# Minibinder variants against a Staphylococcus DUF1798 protein

The target is a DUF1798 domain-containing protein from Staphylococcus.

Target sequence: MYELINQFLDELQYMEQRFDAVKHEQEEDSFYSIVLPYAERIDALIADLKTYQNVITQKVNYFNESKFSLLISNLQDLSVECHFARTSRKLFNEKLKAVRYDLNQIKRNGECND

Starting binder, the first baseline: PLSEEQRKLVIRIILVALSNSFDYFRYVENAVKDDSISEETKKALLKDAEKYFKKMKKFLKDGIDYLENN

Computed backbone of the complex, before any changes:
């Protein structure tokens, strides 16, 4: 579980860098060469994270079913939105900060709970 | 063939692309109506909007074709 959470934190950093790069160039990337492969890879990581849903919601006080579902939805959104120059920077950054906070809650409470 | 989860992902990609295009065109329309913006800037913005639409049209076609062919 810890390695998976750290991998998601690394992917958030990539998504930030990707978004900044797309904003500066103002170009839409290819569906087949960039957007689809990346979104598919993040979806595979999300599937792995979902296998821990019961552990996370039962052992991490911060999480319930609604918070976990929102985390998943936000990860799915970010993995796609980071590729589009016209994505709102304010809304993207707010969502990214929320996801980073959520992942750090799992990481801290996972250490305490084992 | 695509799984249900893969289809949902492609639909999400298409919806985000469409939402981006609507937000951009709304911004362009509002800017064109703004009297404080120069005619030169409005003309450049409309030219950029046409270029953006061509690129987004290709992106959306690729996504729709992917759904139809899988």
């Amino acid at each position: 579980m810890y390695e998976l959470i750290n991998q998601f934190l690394d992917e958030l950093q990539y998504m930030e860098q990707r978004f900044d790069a797309v904003k500066h160039e103002q170009e839409e990337d290819s569906f087949y060469s960039i957007v689809l492969p990346y979104a598919e890879r993040i979806d595979a990581l999300i599937a792995d994270l979902k296998t821990y849903q019961n552990v996370i919601t039962q052992k991490v006080n911060y999480f319930n079913e609604s918070k976990f579902s929102l985390l998943i939805s936000n990860l799915q959104d970010l993995s796609v939105e980071c590729h589009f120059a016209r994505t709102s920077r304010k809304l993207f950054n707010e969502k990214l900060k929320a996801v980073r906070y959520d992942l750090n809650q799992i990481k801290r409470n996972g250490e305490c709970n084992d | 063939p695509l799984s249900e989860e893969q289809r949902k992902l492609v639909i999400r990609i298409i919806l985000v692309a469409l939402s981006n295009s609507f937000d951009y065109f709304r911004y362009v329309e509002n800017a064109v109506k703004d009297d404080s913006i120069s005619e030169e800037t409005k003309k450049a913005l409309l030219k950029d909007a046409e270029k953006y639409f061509k690129k987004m049209k290709k992106f959306l076609k690729d996504g729709i074709d992917y759904l139809e062919n899988n």

Every structure and binding outcome here comes from computation rather than experiment.

## 1. Asparagine 20 to valine

Binder Asn20, on helix 1, touches target Phe84 and Arg86 and hydrogen-bonds to Thr87 and the Arg86 backbone. Relative to the baseline, the valine variant is predicted to bind better, and it becomes the baseline.

Val20 loses the hydrogen bonds but rests against the same loop residues, suggesting that a compact nonpolar group suits this spot. Salt bridges also form from binder Asp48 to target Arg86 and from binder Arg12 to target Asp43. These may contribute, although Arg12 loses its hydrogen bond to target Gln76.

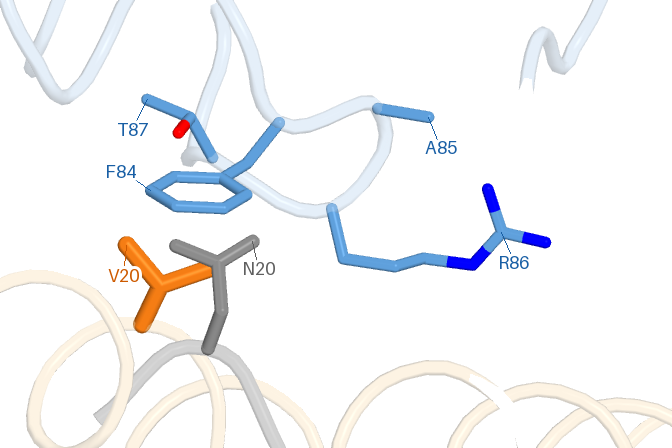
Asparagine 20 (gray) to valine (orange), with target Phe84, Ala85, Arg86 and Thr87 in blue. Here and below, any dashes link polar atoms that lie close in one sampled model; a bond that most other predictions lack is treated as absent in the text.

## 2. Phenylalanine 59 to valine

Binder Phe59, on helix 2, lies against target Phe31, Val35 and Phe84. The short version for this mutation: essentially no predicted change, so the baseline stays. Val59 reaches only Phe84. New contacts elsewhere, including a salt bridge from binder Lys51 to target Glu25, may offset the loss.

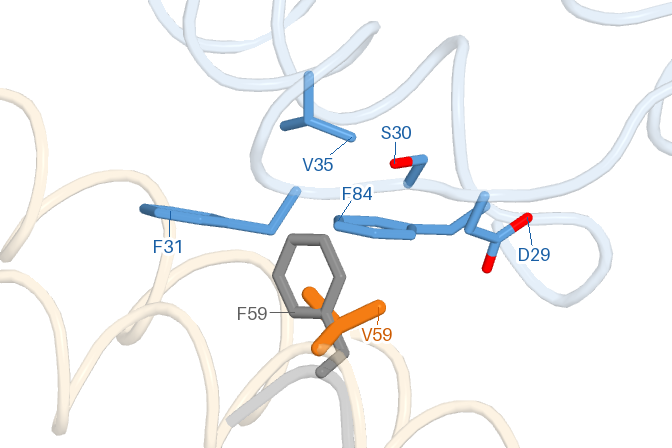
Phenylalanine 59 to valine, with target Phe31, Val35 and Phe84.

## 3. Aspartate 62 to glutamate

Binder Asp62, on helix 2, touches target Phe31 and Tyr32, and its backbone hydrogen-bonds to Tyr32. Taken alone, the glutamate variant is expected to bind about as tightly as the baseline, and is set aside. Glu62 keeps the charge and the contacts, so the extra length seems unimportant.

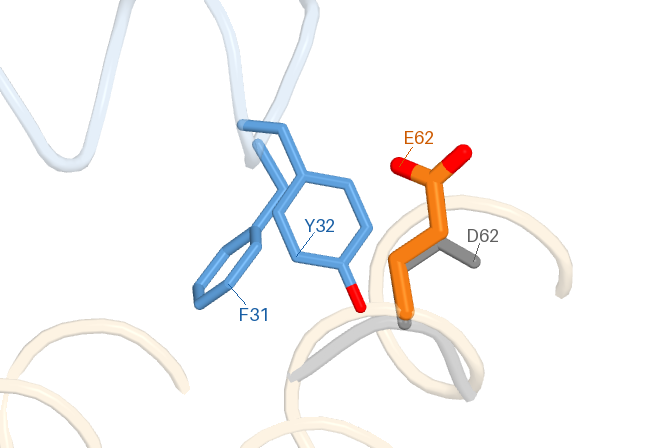
Aspartate 62 to glutamate, with target Phe31 and Tyr32.

## 4. Tyrosine 66 to tryptophan

Binder Tyr66, late in helix 2, covers target Phe31, Tyr32 and Leu36. With tryptophan, the modelled interaction roughly keeps the baseline's strength, and tyrosine stays. The larger ring covers the same patch, and a new hydrogen bond from binder Gln6 to target Glu40 brings no evident benefit.

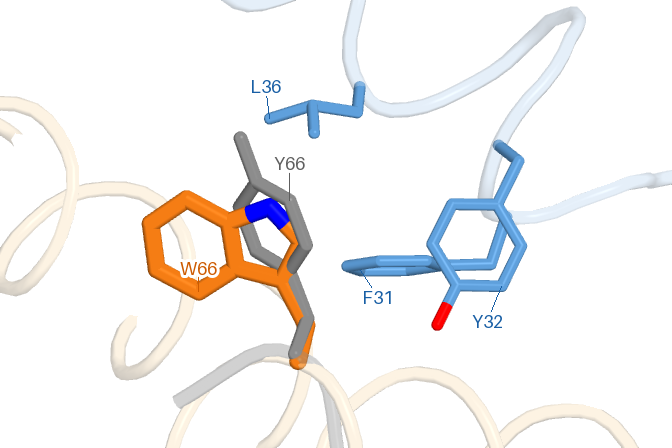
Tyrosine 66 to tryptophan, with target Phe31, Tyr32 and Leu36.

## 5. Lysine 55 to arginine

Binder Lys55, on helix 2, only grazes target Gln26. The prediction for arginine: essentially no change in binding, so the baseline stands. Arg55 puts its positive charge near that of target Arg86, apparently at little net cost.

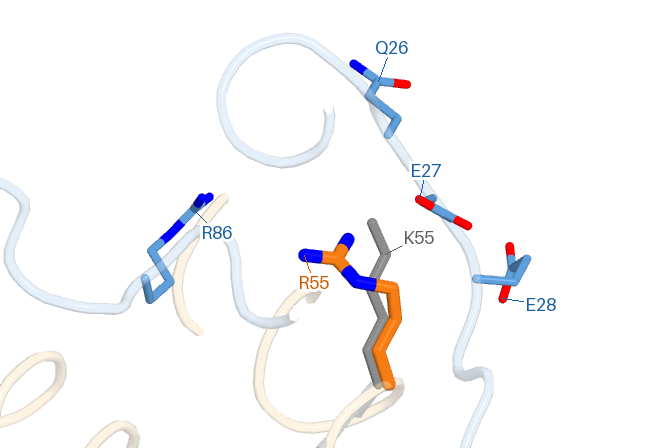
Lysine 55 to arginine, with target Gln26, Glu27, Glu28 and Arg86.

## 6. Arginine 26 to serine

Binder Arg26, on helix 1, makes no lasting contact with the target. The binder bearing serine is predicted to perform like the baseline and is not kept. Ser26 also sits clear of the target, which probably explains the tie.

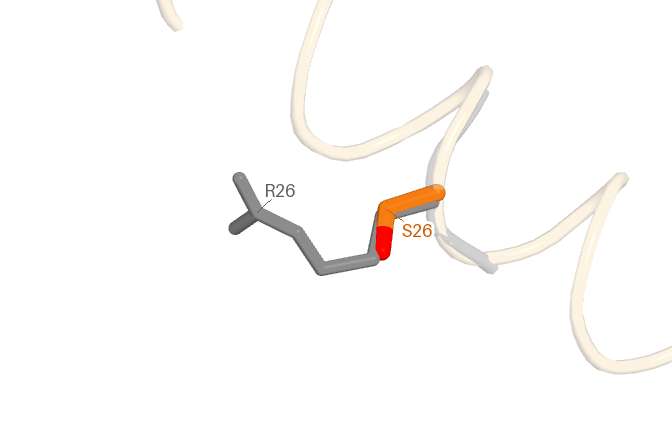
Arginine 26 to serine, with no target residue near enough to draw.

## 7. Tyrosine 52 to phenylalanine

Binder Tyr52, on helix 2, leans on target Arg86. Relative to the baseline, the phenylalanine variant is expected to bind better, and it is carried forward.

Phe52 still meets Arg86, while binder Ile13 and Val20 lose touch with target Val35 and Arg86, respectively. The contacts do not explain the gain. One possibility is that the tyrosine hydroxyl gives up water without finding a partner.

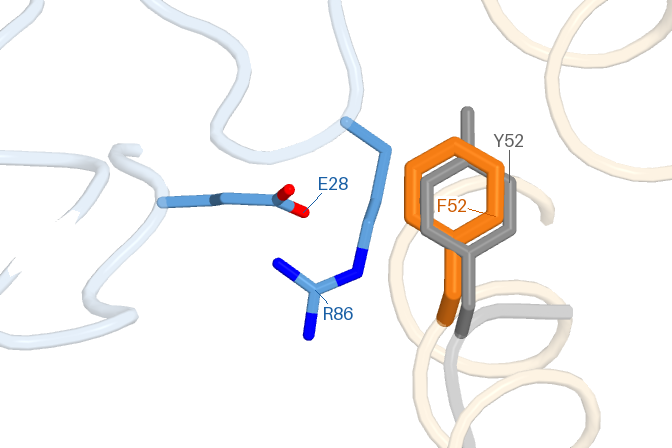
Tyrosine 52 to phenylalanine, with target Glu28 and Arg86.

## 8. Methionine 56 to tyrosine

Binder Met56, on helix 2, presses against target Phe84. In short, predicted binding is worse with tyrosine, so the baseline keeps methionine. Tyr56 has the same partner, leaving the cause unclear, though a rigid ring may fit less easily than a flexible chain.

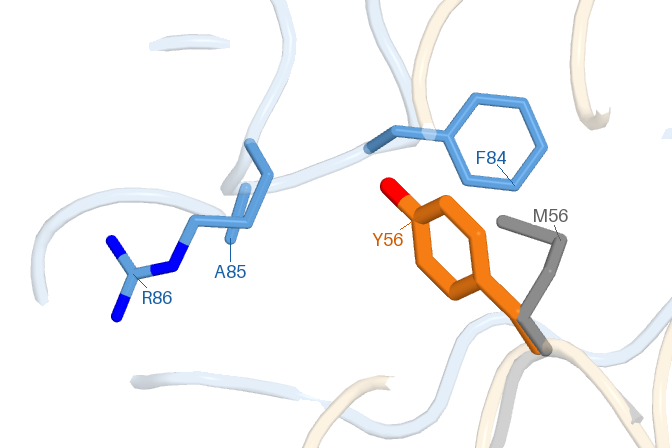
Methionine 56 to tyrosine, with target Phe84, Ala85 and Arg86.

## 9. Leucine 9 to tyrosine

Binder Leu9, on helix 1, sits against Ala39 and Glu40 of a target helix. Taken alone, the tyrosine variant is predicted to bind far less tightly than the baseline, and is dropped.

Tyr9 touches target Ala39, Asp43 and Gln76 and hydrogen-bonds to Ser79. Binder Arg12 trades its salt bridge with target Asp43 for one with Asp77 and a hydrogen bond to Gln76. Binder Val10 and Ile13 come away from target Phe31 and Leu36, respectively. The bulky ring seems to disturb its neighbours more than the new polar bonds can repay.

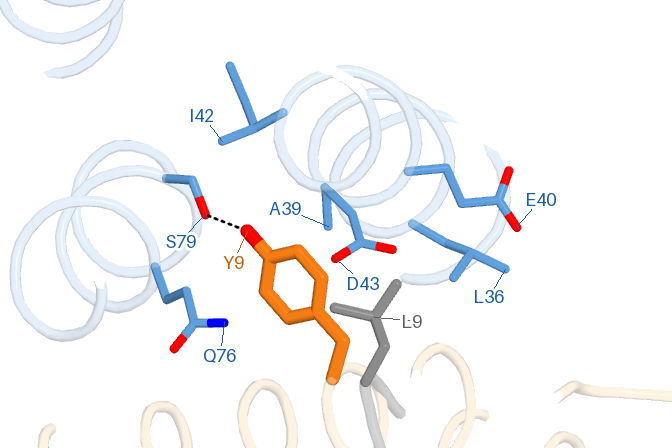
Leucine 9 to tyrosine, with target Ala39, Glu40, Asp43, Gln76 and Ser79.

## 10. Proline 1 to glycine

Binder Pro1, in the N-terminal loop, has no consistent target partner. With glycine, the computed interaction holds about the baseline's strength, and proline stays. Gly1 has no partner either, so flexibility here probably matters little.

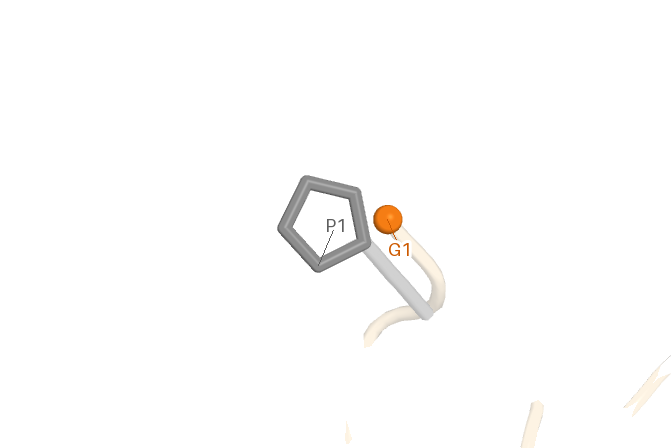
Proline 1 to glycine, with no target residue within drawing range.

## 11. Lysine 55 to phenylalanine

In the current baseline, binder Lys55 hydrogen-bonds to the backbone of target Gln26. The prediction for phenylalanine: a better binder, which becomes the baseline.

Phe55 gives up that bond and spreads across target Gln26, Glu27, Glu28 and Phe84. Even polar side chains offer carbon surface, and the ring plausibly fills space between these loops that neither lysine nor arginine uses well. Nearby, binder Lys58 gains a salt bridge with target Asp29, although binder Asp62 also nears that like charge.

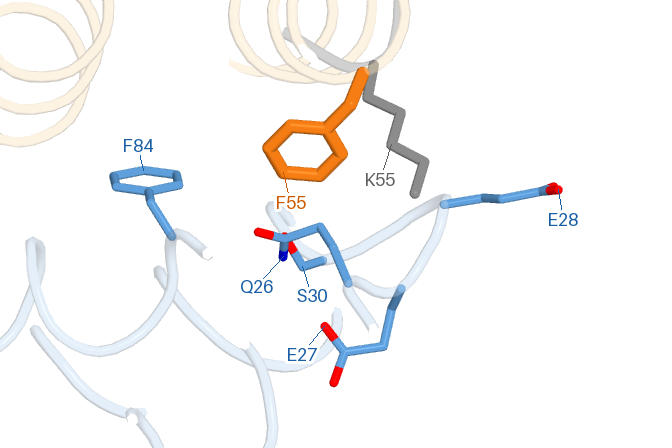
Lysine 55 to phenylalanine, with target Gln26, Glu27, Glu28 and Phe84.

## 12. Aspartate 48 to glutamate

Binder Asp48, on helix 2, forms a salt bridge with target Arg86. The binder bearing glutamate is expected to perform like the baseline and is not adopted. Glu48 keeps the bridge, suggesting that the flexible arginine accommodates either length.

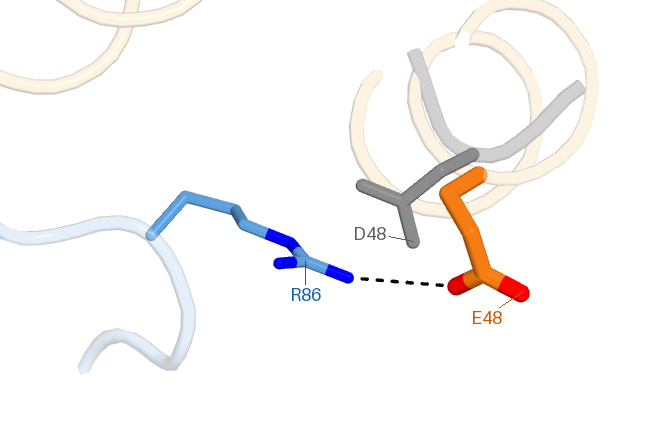
Aspartate 48 to glutamate, with target Arg86.

## 13. Alanine 17 to glycine

Binder Ala17, on helix 1, touches target Phe84. Relative to the baseline, the glycine variant is predicted to bind about the same, and alanine stays. Gly17 hardly reaches the ring, so the methyl group appears to contribute little.

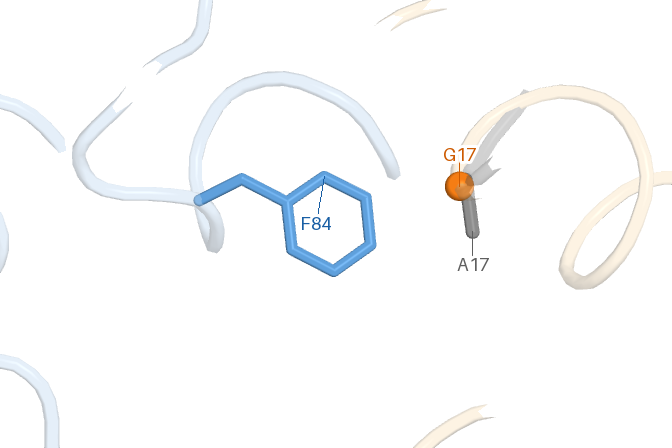
Alanine 17 to glycine, with target Phe84.

## 14. Tyrosine 24 to leucine

Binder Tyr24, on helix 1, lies along target Arg86. The short version for leucine: about the same computed binding, and the baseline stands. Leu24 keeps that contact. Binder Val16 and Val20 gain packing against target Phe84 and Arg86, respectively, perhaps balancing the salt bridges lost by binder Asp48 and Lys58.

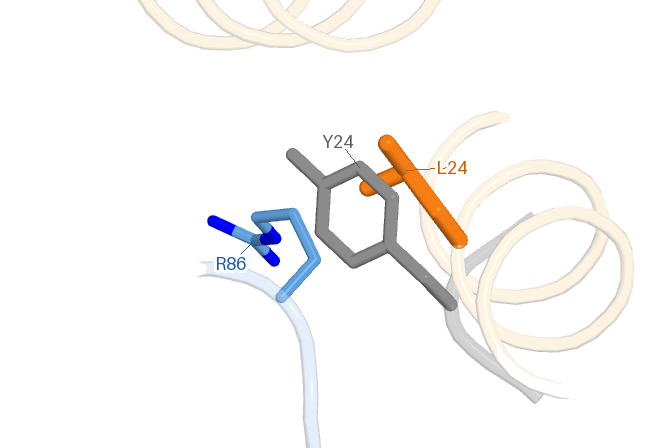
Tyrosine 24 to leucine, with target Arg86.

## 15. Valine 16 to serine

Binder Val16, on helix 1, contacts target Val80 and Glu81. By prediction, the serine variant may well bind as tightly as the baseline, and valine stays. Ser16 retains only Val80, which suggests the Glu81 contact is dispensable.

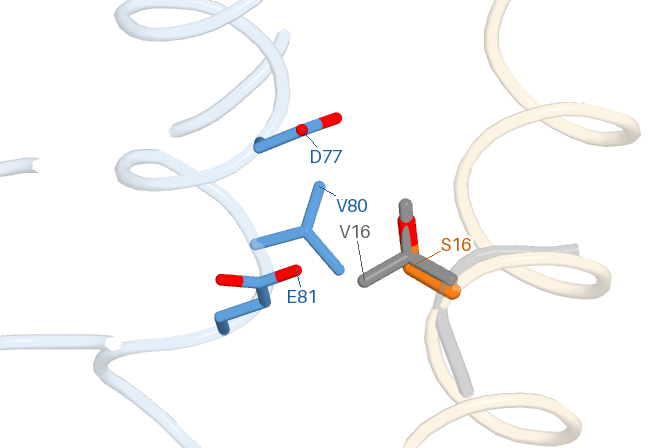
Valine 16 to serine, with target Asp77, Val80 and Glu81.

## 16. Valine 20 to asparagine

Binder Val20 now rests on target Phe84 and Thr87, and this mutation restores the starting residue. The modelled interaction loses a great deal of strength against the baseline, so valine stays.

Asn20 hydrogen-bonds to Thr87 but leaves Phe84, and binder Arg12 loses its salt bridge with target Asp43. As in variant 1, nonpolar packing seems worth more here than hydrogen bonding, though the salt bridge may share the credit.

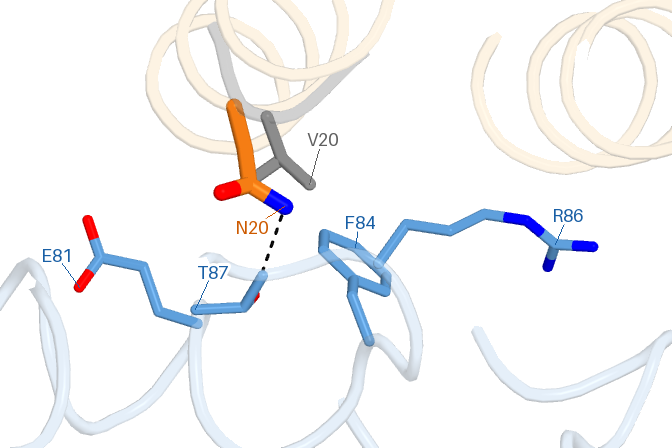
Valine 20 to asparagine, with target Glu81, Phe84, Arg86 and Thr87.

## The final design

The best design is variant 11, which combines asparagine 20 to valine, tyrosine 52 to phenylalanine and lysine 55 to phenylalanine. It is predicted to bind far better than the start, and its interface is modelled with confidence.

Final sequence: PLSEEQRKLVIRIILVALSVSFDYFRYVENAVKDDSISEETKKALLKDAEKFFKFMKKFLKDGIDYLENN

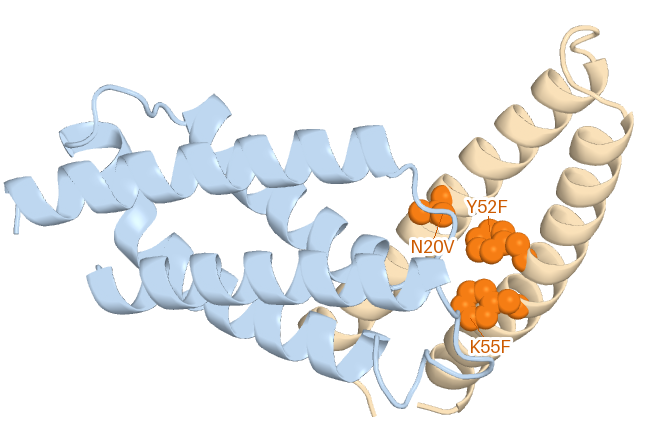
The final complex, with the target pale blue, the binder pale orange and side chains that differ from the start as orange spheres.

## What this target wants

The predictions favor nonpolar side chains around target Phe84, Arg86 and Thr87. On the binder, that means a compact valine at 20, phenylalanines at 52 and 55, and methionine at 56. Against target Ala39 and Glu40, they favor leucine at binder position 9.

Binder Ile13, Phe59 and Tyr66 cover the hydrophobic patch around target Phe31, and binder Arg12 pairs with target Asp43, though positions 12 and 13 are untested. The binder tolerates either acid at 48 and 62 and, one at a time, Ser16, Gly17, Leu24, Val59 or Trp66.

The predictions argue against tyrosine at binder positions 9, 52 and 56, and against asparagine at 20. The largest losses both come with a new hydrogen bond, so avoid adding one at the expense of existing packing.